The target is a DUF6455 domain-containing protein from Rhodobacterales; DUF stands for "domain of unknown function". Everything said here about structure and binding comes from computational prediction, not from laboratory measurement.

Target sequence: MKPMGSLTEHYWLVQRMAKALGCDTAQAVEEGRLDPQEWAEMVTRCRGCQVTCACRDWLARAELEEAPRAEAIGGCENALVFAEL

The binder is a 92-residue minibinder with three helices.

Starting binder sequence: DKKDYEKMSPLDIPMLVIVIMLDLLKNGQDLDSFNFDDLDIPDNFDVKKFEKLSKKAIKALEKKFPDDKSKVESFKALVARFKKYLKKKLKG

In silico complex, binder last:
Amino acid sequence: MKPMGSLTEHYWLVQRMAKALGCDTAQAVEEGRLDPQEWAEMVTRCRGCQVTCACRDWLARAELEEAPRAEAIGGCENALVFAEL
Amino acid sequence: DKKDYEKMSPLDIPMLVIVIMLDLLKNGQDLDSFNFDDLDIPDNFDVKKFEKLSKKAIKALEKKFPDDKSKVESFKALVARFKKYLKKKLKG
């Protein structure tokens, strides 16, 4: 069994990934496109992620860019959810 | 090094708190023993945003678990405790 990452660290990773992809998770919740329970499940899935170090590097590079990226990092557990936001 | 959440918009922190509360509820942890000081709530915390999000979370829980009233009531109680904590913390 692999160790899960912390809740807080993975919340930030999910939020940073959403922002890098041009998704506004707070607005999605306000508009009913994403409920807070589904958001919590995204964080839980991220805590089981195998690519956390690569994800942090990927995000650091994406955040320097003006345009959002089209797809999440390869191996992201939440890639399909981000595609629907 | 600064904590990651200190670099985020104040509008994101109320959602983080909701996510943490839902995770505590889902995993069956002792909600009464959770120490809100561990959240490091900033002075500019948006209480109104938090209240709006908590209402949405309650509605989502009621929709997803219509026969589990105790889960919804436990979440409501946690929200009430946090609001009381906020009054003390943000007053100073």

The site is a mostly helical surface on the target with a greasy center: Leu7, Tyr11, Trp12, Val29, Pro36, Trp39, Ala40 and Val43. Polar and charged residues surround it, including Gln15, Asp35, Gln37, Glu41 and Arg47.

Helix 2 of the binder covers most of that center. Its Met15, Leu16, Val19, Ile20 and Leu22 supply nonpolar contacts, while Asp12 hydrogen-bonds to target Gln15 and Asp23 forms a salt bridge with target Arg47. Helix 3 adds Lys56, Ala57 and Ala60 near Val29, Asp35 and Pro36, plus a salt bridge from Lys64 to target Glu41. From the N-terminal end, Asp4 and Met8 reach Trp12.

Each step below mutates the reference, meaning the best design so far. A variant replaces the reference only if it is predicted to bind better.

### Step 1: Y5L/L61F

Swap in Y5L/L61F and the binder ends up a weaker binder, by prediction. In the reference, the starting design, Tyr5 on helix 1 only grazes target Trp12, and Leu61 on helix 3 only grazes target Gln37. The variant's complex is not modelled confidently, so its new contacts cannot be read. Such slight original contacts do not explain the drop, and the pair hides which mutation matters. The starting design remains the reference.

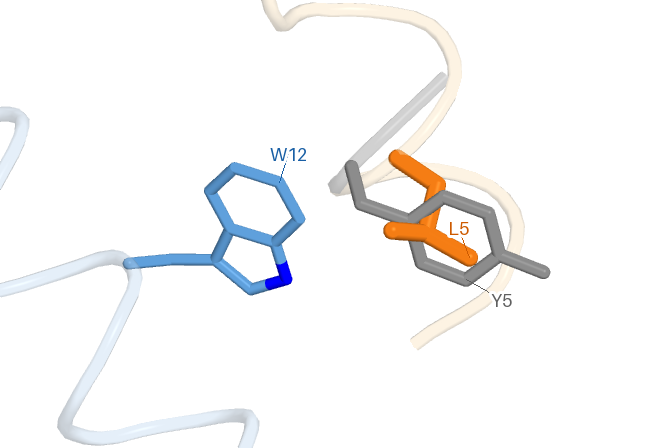
Y5L beside target Trp12, with the old side chain in gray, the new one in orange and the target residue in blue. Here and below, any dashes link polar atoms that lie close in one sampled model; the text counts only contacts that most of the models share.

### Step 2: V19A/F65Y

Swapped into the reference, the V19A/F65Y change is predicted to impair binding to the target. Val19 sits mid-helix 2, against target Tyr11, Trp39, Ala40 and Val43; Phe65, in a loop, has only a marginal contact with Gln37. Again the model gives no reliable complex. Alanine is smaller than valine, so it may fill the nonpolar pocket less well, though F65Y could share the blame. The reference is unchanged.

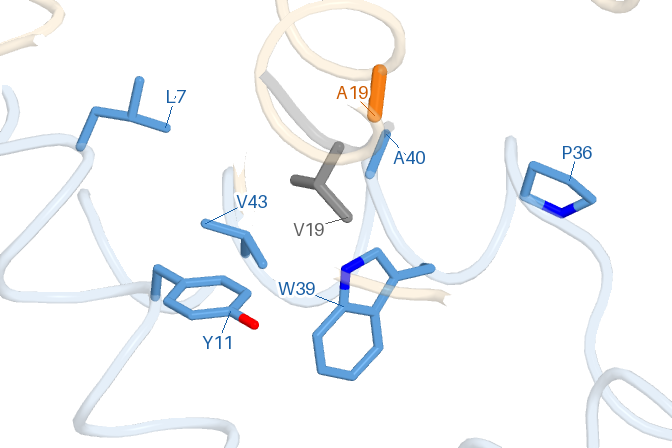
V19A among target residues Tyr11, Trp39, Ala40 and Val43, with Leu7 and Pro36 nearby.

### Step 3: D4G/I20M

Mutation: D4G/I20M. Predicted binding: weakened relative to the reference. Asp4 on helix 1 lies against target Trp12, and Ile20 on helix 2 against target Leu7. Neither replacement can be placed with confidence. Glycine has no side chain with which to cover Trp12, which may contribute, but I20M arrives at the same time and the two effects cannot be separated. Neither mutation is kept.

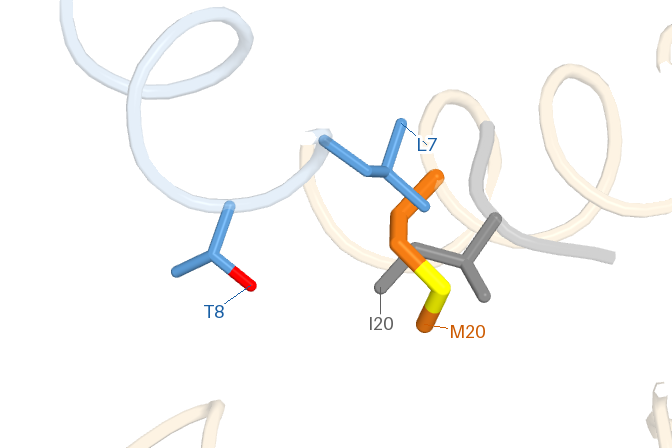
I20M beside target Leu7 and Thr8.

### Step 4: K52R/L61F

Within the binder, the K52R/L61F change decreases its predicted affinity for the target. Lys52 and Leu61 both lie on helix 3, where they lightly touch target Glu30 and Gln37 respectively. The new contacts are unresolved. Arginine keeps lysine's positive charge beside Glu30, so charge gives no reason for the loss, and the contacts do not settle which mutation causes it. The starting design still stands.

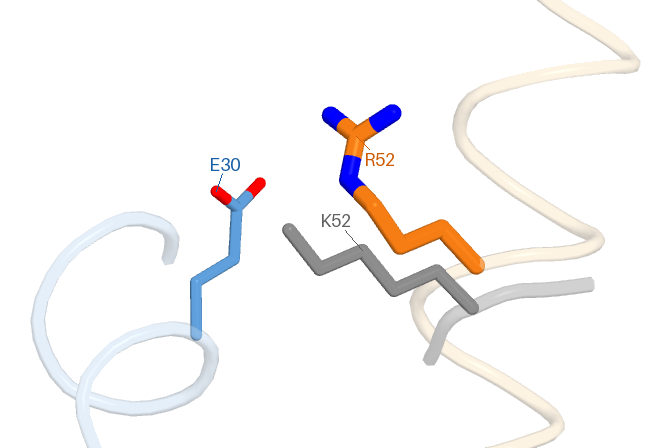
K52R beside target Glu30.

### Step 5: D23P

As long as D23P is included, the binder is expected to underperform the reference. Asp23 on helix 2 touches target Leu7 and pairs its negative charge with target Arg47. This is a single mutation, so the predicted loss belongs to it alone, even though the variant's pose is uncertain. Proline cannot form the salt bridge and is also a poor fit within a helix; either could account for the result. Asp23 stays.

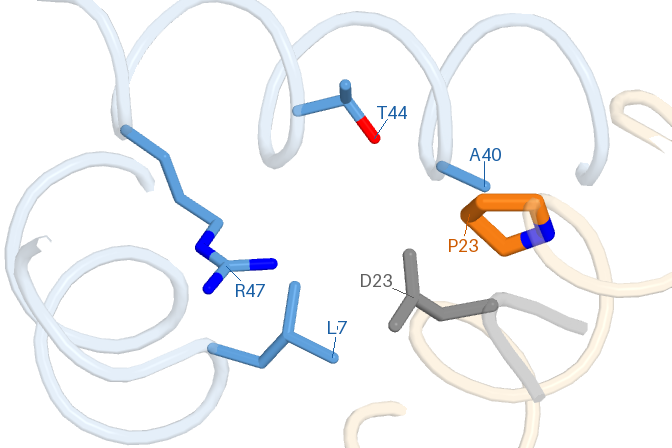
D23P near target Arg47, with Leu7, Ala40 and Thr44 around it.

### Step 6: Y5R/L22I

Swap in Y5R/L22I and the binder ends up a much stronger binder, according to the model. Tyr5 gives up its slight contact with target Trp12, and Arg5 finds no steady partner in its place. On helix 2, Ile22 keeps the contacts that Leu22 had with target Pro36 and Ala40, a nonpolar match of similar size. These contacts do not explain so large a gain, and the credit cannot be divided. Both mutations are carried forward in the new reference.

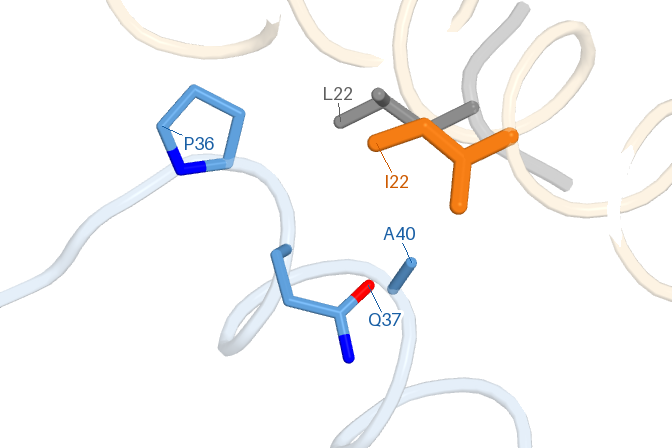
L22I against target Pro36 and Ala40, with Gln37 nearby.

### Step 7: L61F

Swapped into the reference, the L61F change is predicted to impair binding to the target severely. Leu61 on helix 3 grazes target Gln37, and no dependable contacts emerge for Phe61. Here the mutation stands alone, so the loss is its own in this background. Phenylalanine is bulkier than leucine and may not be accommodated at this spot. The reference keeps Leu61.

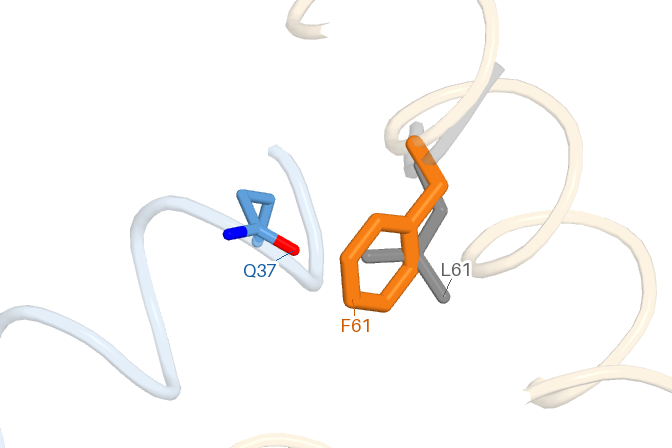
L61F beside target Gln37.

### Step 8: L53M/A60Q

Mutation: L53M/A60Q. Predicted binding: far weaker than the reference. Both positions are on helix 3. Leu53 makes slight contact with target Val29 and Pro36, while Ala60 rests directly against target Asp35. The altered complex is not confidently modelled. Glutamine is much larger than alanine and may crowd this close contact, but L53M is not tested separately. Neither mutation is retained.

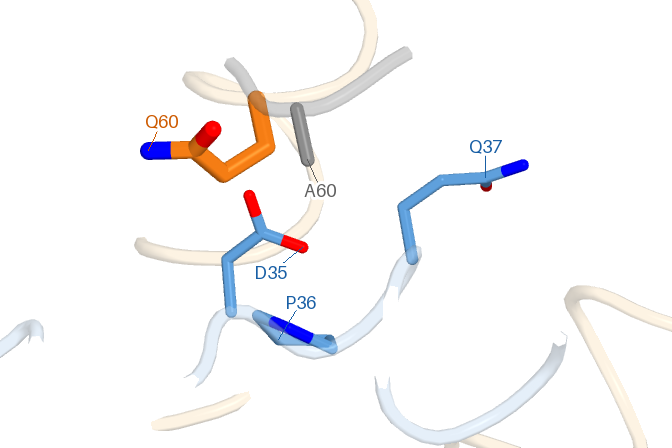
A60Q beside target Asp35, Pro36 and Gln37.

### Step 9: L16D

Within the binder, the L16D change greatly decreases its predicted affinity for the target. Leu16 on helix 2 sits against target Thr8 and Tyr11. Asp16 has no trustworthy placement. As the only mutation, it carries the whole predicted loss, probably because it puts a negative charge where a nonpolar side chain had met the ring of Tyr11. Leu16 remains in the reference.

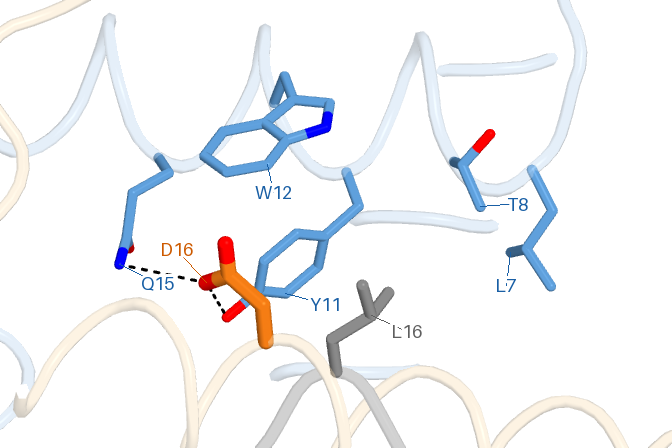
L16D near target Thr8 and Tyr11, with Leu7, Trp12 and Gln15 around it.

### Step 10: I18V/I22K

As long as I18V/I22K is included, the binder is expected to underperform the reference by a wide margin. Ile18 on helix 2 brushes target Pro36; Ile22, one turn along, sits firmly against Pro36 and Ala40. The new contacts cannot be read. Lysine brings a positive charge to a nonpolar patch, a plausible cause, although I18V may contribute. The reference keeps both isoleucines.

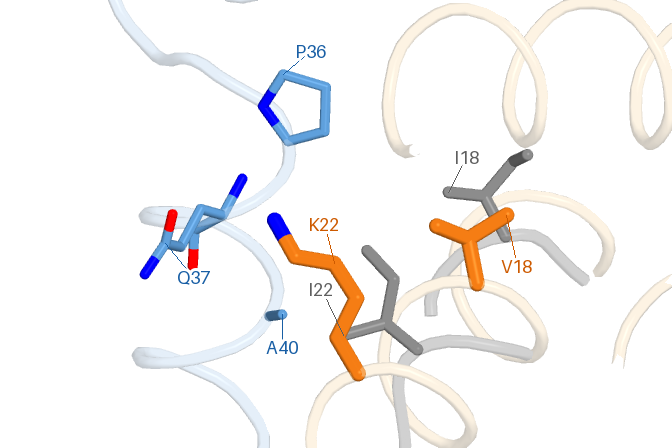
I18V and I22K near target Pro36, Gln37 and Ala40.

### Step 11: D12R/L39F

Swap in D12R/L39F and the binder ends up a weaker binder, by prediction. This time the complex is readable. At the start of helix 2, residue 12 keeps its backbone hydrogen bond to target Tyr11, but Asp12's hydrogen bond to target Gln15 gives way to contact between Arg12 and target Trp12 and Gln15. In its loop, Phe39 touches target Met4 as lightly as Leu39 did.

Elsewhere, Met15 moves from target Val29 and Pro36 to Thr25 and Ala26, Lys56 loses Val29, and Lys26 gains a salt bridge with Glu41. Losing the polar match to Gln15 may contribute, but the pair is not separated. The reference holds.

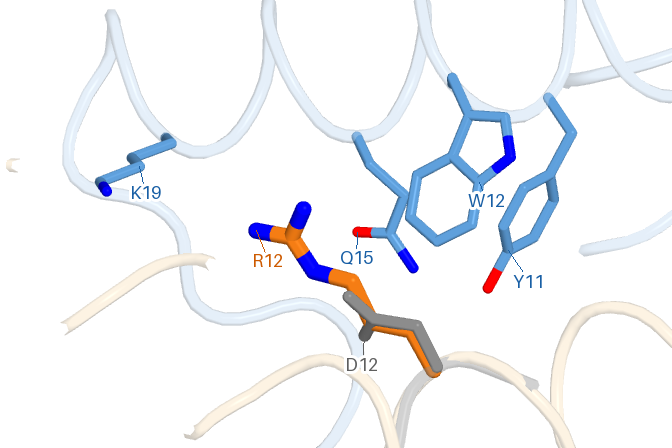
D12R near target Tyr11, Trp12, Gln15 and Lys19.

### Step 12: I20Q/L61Y

Swapped into the reference, the I20Q/L61Y change is predicted to impair binding to the target. On helix 2, Ile20 rests against target Met4, whereas Gln20 only skims Leu7 and Thr8. On helix 3, Tyr61 makes fuller contact with target Gln37 than Leu61 did.

Met15 gains Thr25, Ala26 and a backbone hydrogen bond to Trp39 but loses Pro36; Leu16 loses Thr8, and Phe34 loses Met4. Polar glutamine may suit this nonpolar spot poorly, though L61Y could also do harm. Neither is adopted.

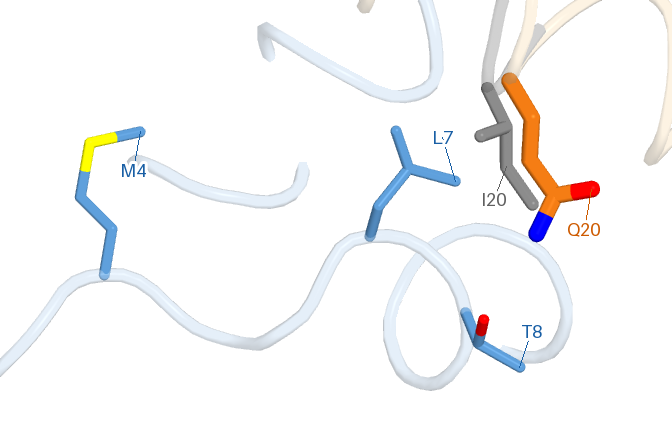
I20Q near target Met4, Leu7 and Thr8.

### Step 13: K7M/M15I

Mutation: K7M/M15I. Predicted binding: far weaker than the reference. Lys7, in the loop after helix 1, has no lasting target contact. Met15 on helix 2 reaches four target residues: Tyr11, Val29, Pro36 and Trp39. The variant's contacts are not resolved. Isoleucine is shorter than methionine and may not span them all, but K7M is mixed in. Both original residues stay.

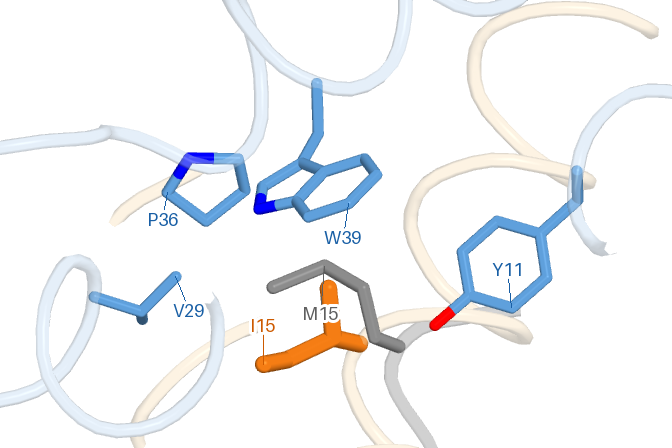
M15I among target residues Tyr11, Val29, Pro36 and Trp39.

### Step 14: K7W

Within the binder, the K7W change does not noticeably alter its predicted affinity for the target. Lys7 has no steady partner, while Trp7 lies against target Arg16, Lys19 and Glu63. The contacts do not explain why this added surface brings no gain; it is a reminder that more contact need not mean stronger predicted binding. With no improvement, Lys7 stays in the reference.

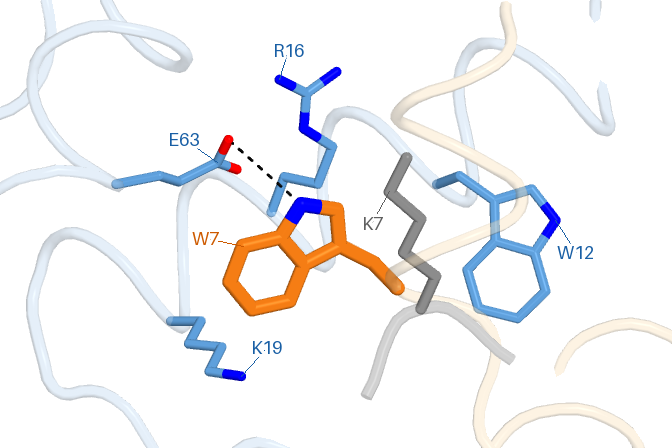
K7W near target Arg16, Lys19 and Glu63, with Trp12 nearby.

### Step 15: S9H/E62K

As long as S9H/E62K is included, the binder is expected to outbind the reference. Ser9, in the loop before helix 2, touches nothing on the target; His9 rests against target Ala26. On helix 3, neither Glu62 nor Lys62 has a steady target contact. Histidine's larger side chain may help by reaching Ala26, but E62K's share is unknown. Both mutations enter the new reference.

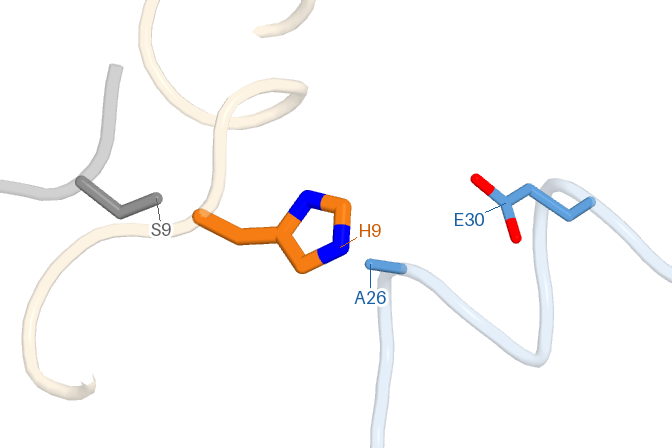
S9H near target Ala26 and Glu30, with the old binder laid onto the new pose.

### Step 16: I18D/Q29W

Swap in I18D/Q29W and the binder ends up a much weaker binder, according to the model. Ile18 on helix 2 lightly touches target Pro36, and Gln29, in the following loop, has no steady contact. Neither new side chain is placed reliably. A negative charge beside nonpolar Pro36 is a plausible problem, but Q29W may matter too. The reference is retained.

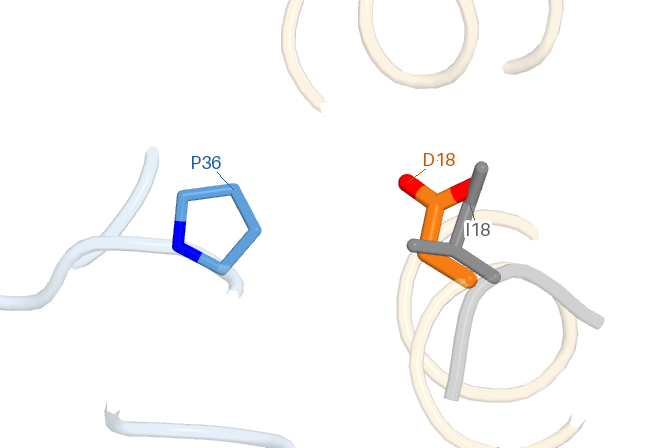
I18D beside target Pro36.

### Step 17: E6L

Swapped into the reference, the E6L change is predicted to boost binding to the target. Glu6 on helix 1 has no steady partner; Leu6 lies against target Lys19 and Glu63. Nearby, Lys2 now meets target Glu66, and the Arg5 side chain hydrogen-bonds to the backbone of target Lys19 and Glu65. Removing a negative charge near these acidic target residues may ease repulsion. E6L stands alone here, so the predicted gain is its own, and it joins the reference.

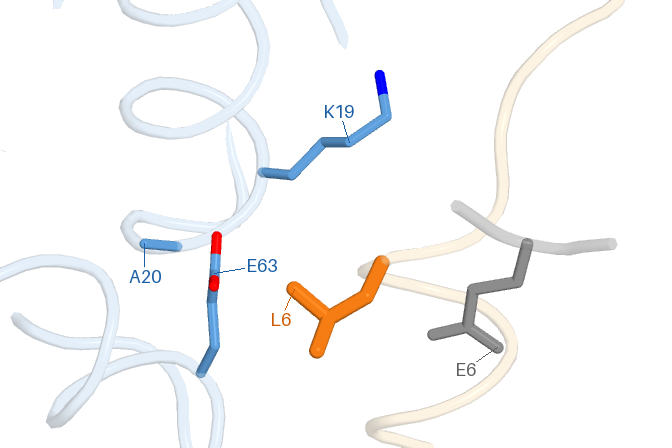
E6L near target Lys19, Ala20 and Glu63, with the old binder laid onto the new pose.

### The overall best

The best design overall is the one from step 17, carrying Y5R, E6L, S9H, L22I and E62K. It is predicted to bind far better than the starting design, and its interface is modelled with confidence.

Final binder sequence: DKKDRLKMHPLDIPMLVIVIMIDLLKNGQDLDSFNFDDLDIPDNFDVKKFEKLSKKAIKALKKKFPDDKSKVESFKALVARFKKYLKKKLKG

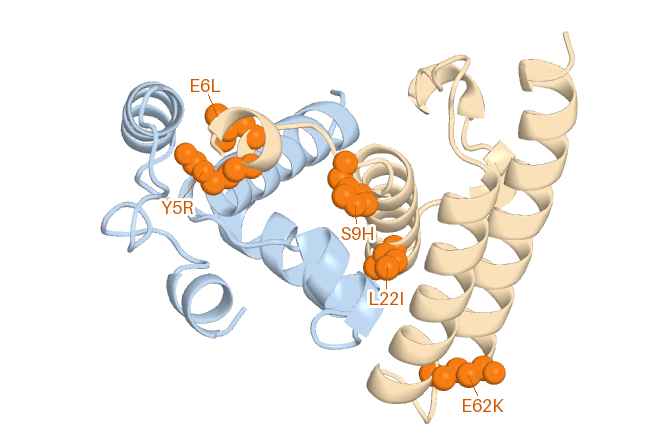
The whole final complex, with the target in pale blue, the binder in pale orange and the side chains that differ from the start as orange spheres.

### What this target wants from a binder

The predictions favor a nonpolar face on helix 2. Met15, Leu16, Val19, Ile20 and Ile22 cover the target's center, from Met4 and Leu7 through Tyr11 and Trp39 to Pro36 and Ala40. The clearest warning is L16D, tested alone; losses with I22K and I20Q point the same way, but in pairs. Shape may matter as well, since V19A, I20M and M15I all appear in weaker pairs.

Around that face, charge should match. Asp23 pairs with target Arg47, and its replacement by proline is predicted to hurt. Asp12 meets Gln15 and Lys19 in the final model, and Lys64 pairs with Glu41, though that lysine is never tested. Near the target's acidic stretch, at Glu63, Glu65 and Glu66, leucine at position 6 is favored over glutamate, and Arg5 fits well, though its own share of the gain is unproven.

On helix 3, the predictions favor leucine at position 61 over phenylalanine, and perhaps over tyrosine. Small Ala60 suits the contact with Asp35, with the caution that A60Q is tried only alongside L53M. What to avoid, then, is charge in the greasy center, bulk at position 61, and the assumption that any new contact is a gain.